# An antibody interface on a Pseudomonas DeoR-type domain

An arginine on one of the target's strands lies where the antibody's two chains meet, surrounded by aromatic rings and a glutamate. The target is an HTH deoR-type domain-containing protein from Pseudomonas, and the binder is an antibody Fv.

Target sequence: MRPNERRQHILELLRQRERISVEELARITATSQETIRRDLSDLAESGLVTKFHGGAALPLPASTKTPSRPA

Starting design: VH: QVQLVQSGGEVKKPGASVKVSCKASGYTFTKHGISWVRQAPGQGLEWMGWIAASEDYIKYAQKVQGRVSMTIDTHTSTANMELRSLRSDDTAVYYCAKEGGGDDDSSSDWALDVWGQGTTVTVSS VL: DVVMTQSPLSLPVTLGQPASISCRSSQSLQLANVDNYLSWFQQRPGQSPRRLIYKASNRASGVPDRFSGSGSGTDFTLKISRVEAEDVGVYYCMQDLKSPYTFGGGTKVEIK

Predicted starting complex, target first:
Amino acid sequence: MRPNERRQHILELLRQRERISVEELARITATSQETIRRDLSDLAESGLVTKFHGGAALPLPASTKTPSRPA
Amino acid sequence: QVQLVQSGGEVKKPGASVKVSCKASGYTFTKHGISWVRQAPGQGLEWMGWIAASEDYIKYAQKVQGRVSMTIDTHTSTANMELRSLRSDDTAVYYCAKEGGGDDDSSSDWALDVWGQGTTVTVSS
Amino acid sequence: DVVMTQSPLSLPVTLGQPASISCRSSQSLQLANVDNYLSWFQQRPGQSPRRLIYKASNRASGVPDRFSGSGSGTDFTLKISRVEAEDVGVYYCMQDLKSPYTFGGGTKVEIK
Repeated sequence: MRPNERRQHILELLRQRERISVEELARITATSQETIRRDLSDLAESGLVTKFHGGAALPLPASTKTPSRPA
Repeated sequence: QVQLVQSGGEVKKPGASVKVSCKASGYTFTKHGISWVRQAPGQGLEWMGWIAASEDYIKYAQKVQGRVSMTIDTHTSTANMELRSLRSDDTAVYYCAKEGGGDDDSSSDWALDVWGQGTTVTVSS
Repeated sequence: DVVMTQSPLSLPVTLGQPASISCRSSQSLQLANVDNYLSWFQQRPGQSPRRLIYKASNRASGVPDRFSGSGSGTDFTLKISRVEAEDVGVYYCMQDLKSPYTFGGGTKVEIK
């Protein structure tokens, strides 16, 4: 799988599961954990993911507004 | 041995705040996040949120959003949860639970693998 | 939110006999046609929950092999092959595919 295609696949997986480990991403994409860590670093530099130890998630939205609820 | 030891139970009045602490041992604290789950008397389990050990990712359940704060103290290996503006329906046992994951890639499971003993919070007028 | 529905709510069993608990989710818990993000927990009377099963079918460390999980997509089952007295308690399923993580309502297992 080409690197750009793999990074798009990672983003699609993160839309389906809020956070995913490096091990899970490597298994699903059939690549090494080293390659996944490199991809996540590139995606994080671009602001597309938030990294934490052993995994990643999509960035949280900045909104914290008090909701206007329908009746 | 992995262990999460929580602070003691508390009795509070409506409108007050409570802070529950969760001290971790037996694992590399900075490699794993902490979830908070509560259980009202005679009821099931309700997930309240999750915090990464570095505090660079925090997610709160919508039901408690705006009233809850979760923090990490890496010097004492302690996670804290504060719930503000307490109501009688906040009466529950509050649990912290260790998430899987971290730099150890063999820990790929994020489902609450070790739980604290629980902290009873009673909100009464 | 993903709704988790357990059945039965109460399960009286005879010692040494099998027990089976069902959990259904309002949407598929399967990711990439590989893993199902469902866990099972046991809560003995007066105790914290204990993880039994993760990713639908994997036993957690230290869990006896009389516990097994199965299922995929939206339908999942926890089985106890031979119930022992220490198995009394409430059993919960939980999904961790999507936030907020949600639990089933619980199944109380009792010795009759």

Numbering is sequential along each chain, making that arginine target Arg19. All structures and binding effects here are computed predictions, not laboratory measurements. Each mutant is built on and compared with the reference, the best design so far.

## The light-chain contacts and the CDR-H3 tip

As for heavy-chain Asp103 to Ser with light-chain Leu31 to Gln, Asp96 to Tyr and Ser99 to Arg, predicted binding ends up far worse. In the reference, light-chain Leu31 rests against target Leu13, Gln16 and Arg17, and light-chain Asp96 pairs with that arginine. The mutant cannot be placed reliably, so the cause is unresolved.

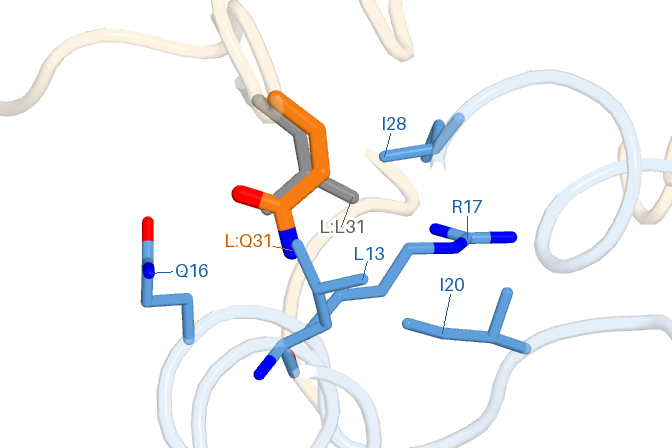
Light-chain Leu31 to Gln, overlaid on the reference pose near target Leu13, Gln16 and Arg17, with the old side chain gray, the new orange and the target blue. The close-ups each come from a single predicted structure, whose polar contacts are dashed; the text counts only contacts that most of the models share.

Heavy-chain Ser106 to Ala reads as a probable gain in predicted affinity. Serine only grazes target Glu23, whereas alanine lies against target Val22 and forms a backbone-to-backbone hydrogen bond with Glu23. Heavy-chain Asp103 and Asp104 gain backbone hydrogen bonds to target His53, suggesting a better-seated loop. This mutant becomes the reference.

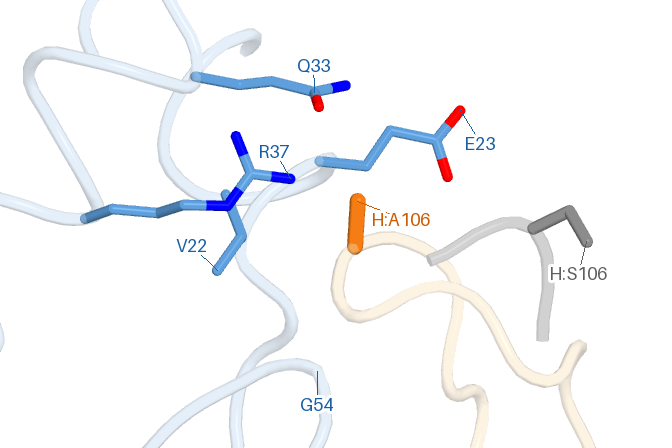
Heavy-chain Ser106 to Ala near target Val22 and Glu23, with the old binder overlaid on the new pose.

## The target's strands and adjoining loops

After heavy-chain Tyr57 to Gly, the binder is predicted to bind far more loosely. Tyrosine covers target Thr50, Phe52 and Leu60 and hydrogen-bonds to the backbone of target Leu58. With glycine, no dependable binding position emerges, suggesting that the ring is an anchor.

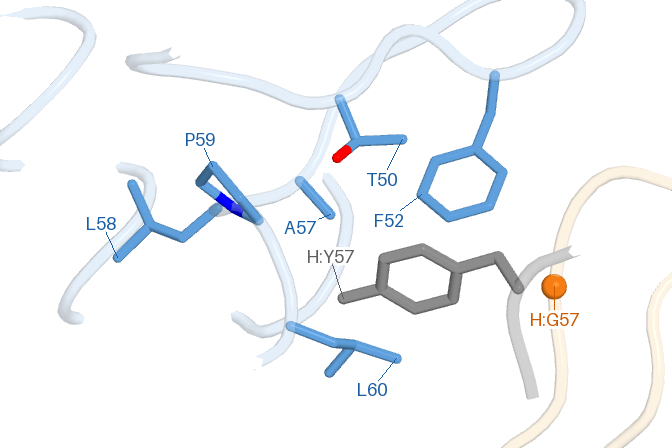
Heavy-chain Tyr57 to Gly near target Thr50, Phe52 and Leu60.

Introducing heavy-chain Trp110 to Phe gives no real shift in modelled binding. The smaller ring keeps target Arg19, Ile20 and Ser21 and trades target Gly54 and Gly55 for Phe52. One ring apparently suffices, although the reference stays unchanged.

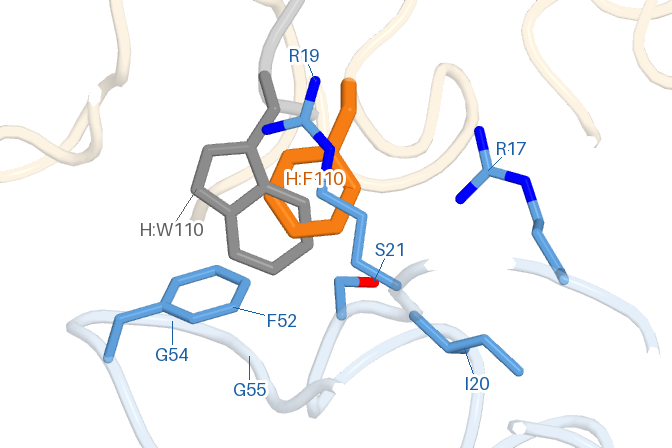
Heavy-chain Trp110 to Phe near target Arg19, Ile20 and Ser21.

As for heavy-chain Asp56 to Thr with light-chain Asp96 to Gln, Leu97 to Trp and Ser99 to Lys, predicted binding ends up worse. Light-chain Gln96 loses the salt bridge to target Arg17. Light-chain Lys99 gains one to target Glu18 but approaches the like charge of target Arg19. The lost pair or the repulsion may contribute, but neither is isolated.

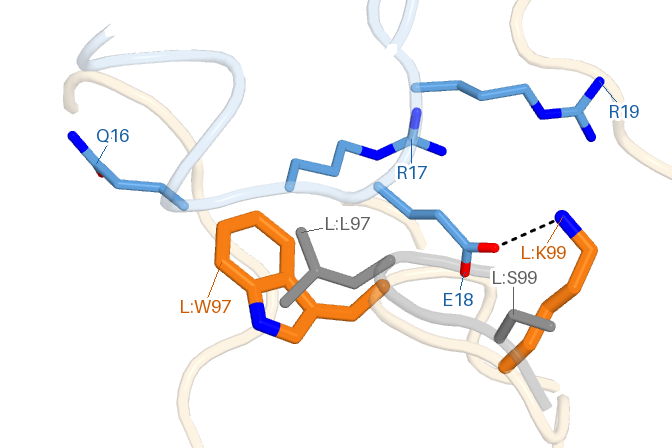
Light-chain Leu97 to Trp and Ser99 to Lys near target Gln16 through Arg19.

Light-chain Leu97 to Phe probably makes no real difference to computed affinity. The ring adds contact with target Gln16, while packing against target Arg17 and the backbone bond to target Glu18 persist. The extra surface seems to add little, and the swap is not adopted here.

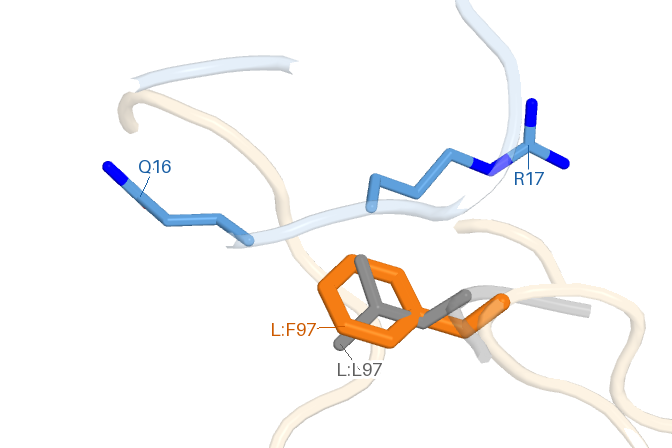
Light-chain Leu97 to Phe near target Gln16 and Arg17.

After heavy-chain Lys31 to Tyr, Ser108 to Tyr and Trp110 to Phe with light-chain Leu97 to Phe, the binder is expected to bind tighter. Both tyrosines lie against target His53, and heavy-chain Tyr108 also meets target Gly54. Each phenylalanine swap is neutral alone, so aromatic packing around the histidine is a plausible, unproven cause. All four swaps carry forward.

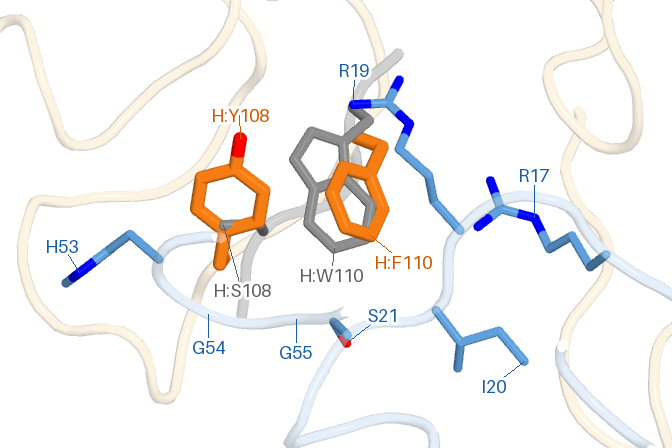
Heavy-chain Trp110 to Phe and Ser108 to Tyr near target Arg19, Ser21 and His53.

## The charged surface from Arg19 to Arg37

Introducing heavy-chain Ala106 to Asp leaves predicted binding about level. Aspartate reaches target Gln33 and forms a salt bridge with target Arg37, both of which alanine only brushes. The cost of stripping water from the charges may offset the pairing, and the reference keeps alanine.

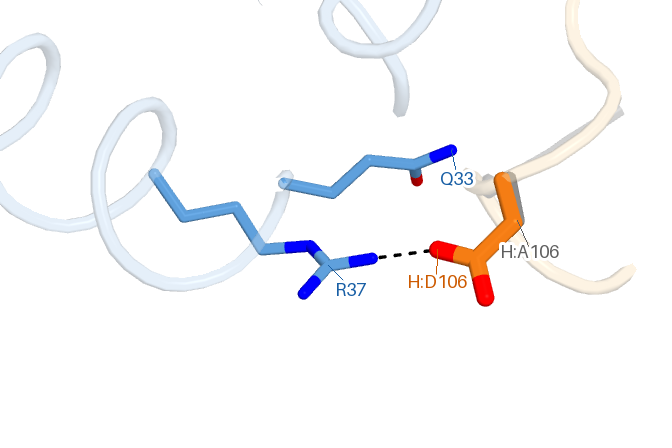
Heavy-chain Ala106 to Asp near target Gln33 and Arg37.

As for heavy-chain Glu99 to Asp and Phe110 to Tyr with light-chain Tyr101 to Ser, modelled binding ends up far worse. The shorter acid still pairs with target Arg19, but the binder shifts, and the other two positions lose their packing and hydrogen bond to it. A salt bridge alone appears insufficient to hold this arginine.

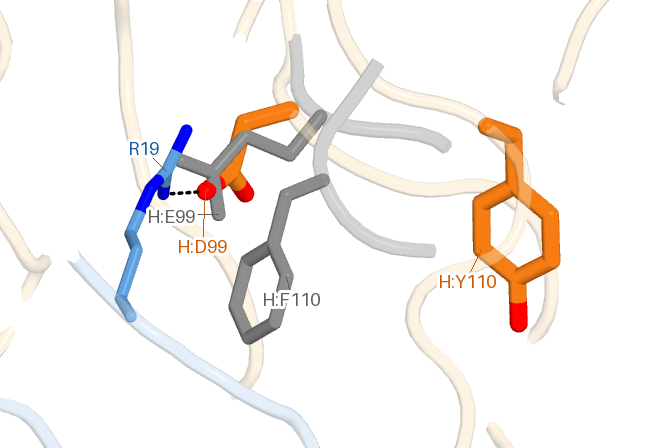
Heavy-chain Phe110 to Tyr and Glu99 to Asp near target Arg19, with the old binder overlaid on the new pose.

Heavy-chain Trp50 to Ile and Ala106 to His with light-chain Asp35 to Arg and Tyr37 to Arg read as a large loss in predicted affinity. Isoleucine gives up most of the tryptophan's contact with target Arg19 and Phe52, and light-chain position 35 loses its salt bridge to target Arg27. Light-chain Arg37 pairs with target Glu24 but sits beside target Arg17, so this mixed-charge patch may suit added arginines poorly.

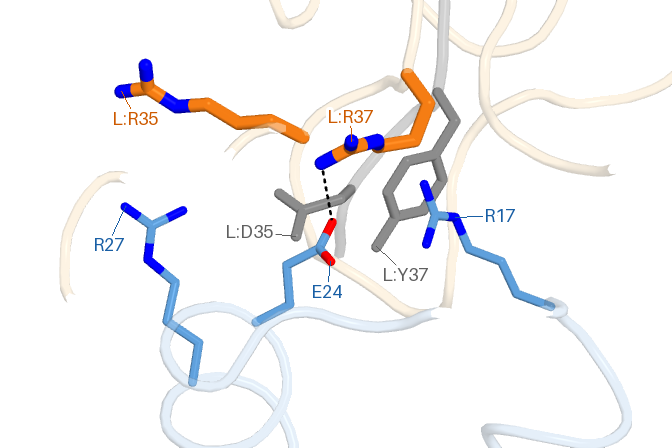
Light-chain Tyr37 to Arg and Asp35 to Arg near target Arg17, Glu24 and Arg27.

## CDR-H2 and its neighbors

After heavy-chain Ser54 to Asp, the binder is predicted to bind as before. Neither side chain touches the target consistently, which likely explains the indifference, and serine stays.

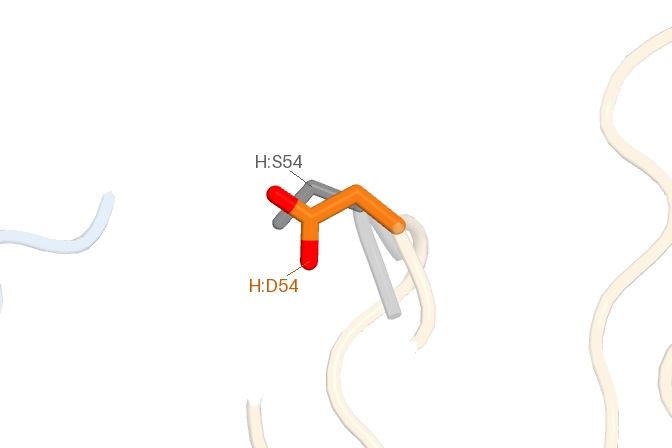
Heavy-chain Ser54 to Asp, with no target residue near enough to draw.

Introducing heavy-chain Ala52 to Ile, Ala106 to Asp and Ala111 to Ser improves computed binding. Isoleucine offers a larger nonpolar surface to target Phe52, while the aspartate only skims the target and the serine makes no lasting contact. Heavy-chain Phe110 and light-chain Phe97 gain packing and a backbone hydrogen bond, respectively, with target Arg17. The benefit may be partly indirect and belongs to no single swap. All three enter the reference.

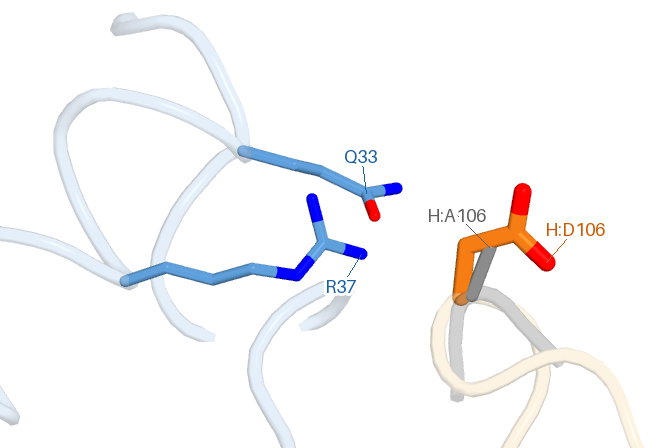
Heavy-chain Ala106 to Asp near target Gln33 and Arg37.

As for heavy-chain Trp50 to Glu, Tyr57 to Ile and Asp105 to His with light-chain Phe97 to Asp, predicted binding ends up worse. The new acids pair with target Arg19 and Arg17, but the bridges from heavy-chain Glu99 to target Arg19 and heavy-chain position 105 to target Arg37 disappear. So does the tyrosine's bond to target Leu58. New charge pairs seem a poor substitute for the aromatic contacts.

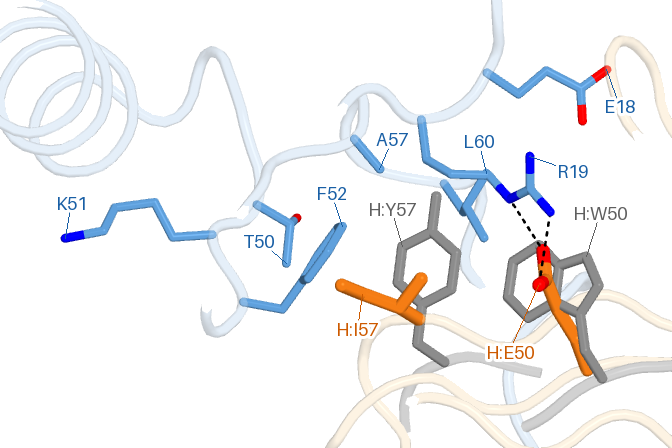
Heavy-chain Tyr57 to Ile and Trp50 to Glu near target Arg19, Thr50 and Phe52.

## CDR-H3 and the light-chain loops

Heavy-chain Gly102 to Met, Asp103 to Ser and Tyr108 to Val with light-chain Lys98 to Arg probably make no real difference to modelled affinity. Contacts with target His53 thin out, but valine meets target Ser21 and Gly54, and the new arginine bonds to the backbone of target Gln16. These changes may cancel, and the reference stands.

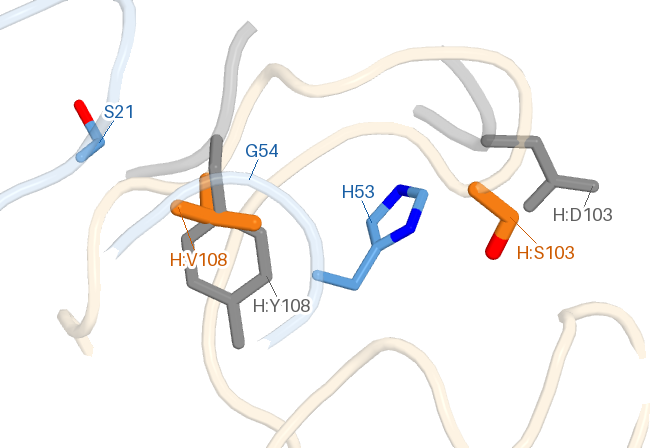
Heavy-chain Tyr108 to Val and Asp103 to Ser near target Ser21, His53 and Gly54.

After heavy-chain Asp106 to Tyr, the binder is expected to bind much as before. The ring settles against target Gln33, which aspartate scarcely reaches. This position appears to tolerate varied side chains, and aspartate stays.

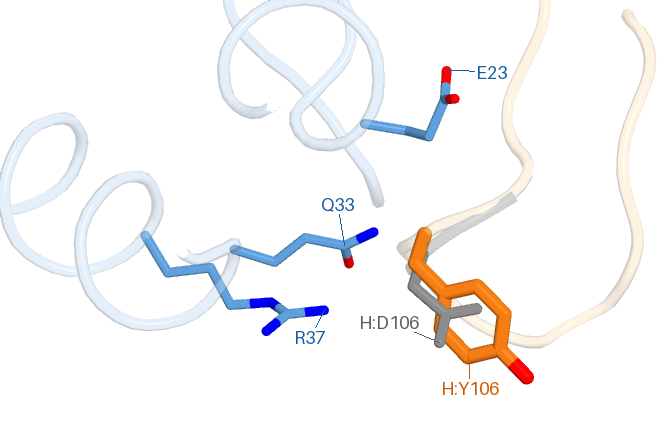
Heavy-chain Asp106 to Tyr near target Glu23, Gln33 and Arg37.

Introducing heavy-chain Asp106 to Asn and Tyr108 to Gln with light-chain Lys55 to Asp brings a steep decline in predicted binding. The lysine's salt bridges to target Glu23 and Glu24 vanish, the binder moves, and several contacts with target His53 are lost. Charge reversal beside two glutamates is a likely contributor, though it is not tested alone.

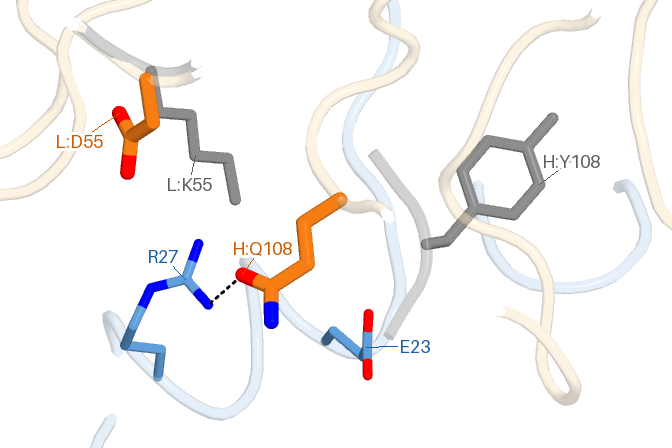
Heavy-chain Tyr108 to Gln and light-chain Lys55 to Asp near target Glu23 and Arg27, with the old binder overlaid on the new pose.

As for light-chain Ala32 to Gly, Asp96 to Leu and Phe97 to Met, computed binding ends up about the same. Leucine loses the salt bridge to target Arg17 but keeps the backbone hydrogen bond, and methionine still lies against that arginine. Heavy-chain Trp50 gains contacts with target Glu18 that may compensate. The reference is retained.

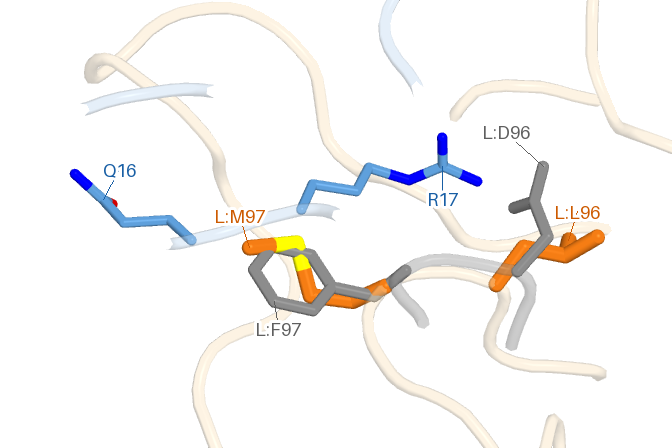
Light-chain Phe97 to Met and Asp96 to Leu near target Gln16 and Arg17.

## The whole interface

The best design carries heavy-chain Lys31 to Tyr, Ala52 to Ile, Ser106 to Asp, Ser108 to Tyr, Trp110 to Phe and Ala111 to Ser, plus light-chain Leu97 to Phe. Its interface is confidently modelled, and its predicted binding is far better than the starting design's.

Final design: VH: QVQLVQSGGEVKKPGASVKVSCKASGYTFTYHGISWVRQAPGQGLEWMGWIIASEDYIKYAQKVQGRVSMTIDTHTSTANMELRSLRSDDTAVYYCAKEGGGDDDDSYDFSLDVWGQGTTVTVSS VL: DVVMTQSPLSLPVTLGQPASISCRSSQSLQLANVDNYLSWFQQRPGQSPRRLIYKASNRASGVPDRFSGSGSGTDFTLKISRVEAEDVGVYYCMQDFKSPYTFGGGTKVEIK

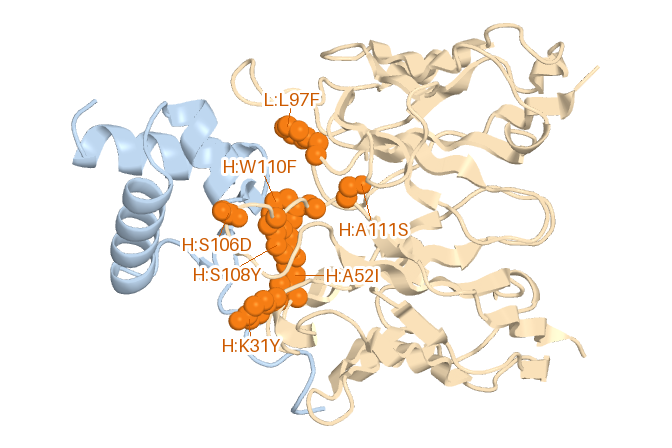
The final complex, with the target pale blue, the binder pale orange and side chains changed from the start as orange spheres.

The predictions favor tyrosine at heavy-chain position 57, over target Thr50 and Leu60, as the best-isolated preference. Mostly from combined swaps, they also favor enclosing target Arg19 with heavy-chain Trp50, Glu99 and either Phe or Trp at 110, together with light-chain Tyr101. Tyrosines at heavy-chain positions 31 and 108 beside target His53, and isoleucine at heavy-chain position 52 against target Phe52, accompany predicted gains.

Along the target's helices, the favored light-chain pattern is nonpolar Leu31, acidic Asp35, aromatic Tyr37 and basic Lys55, the last facing target Glu23 and Glu24. Heavy-chain positions 54 and 106 and light-chain position 97 allow more freedom. The predictions disfavor stripping rings from around target Arg19, reversing the light-chain charges at 35 or 55, and possibly placing a positive charge at light-chain position 99. An added salt bridge does not by itself ensure better modelled binding.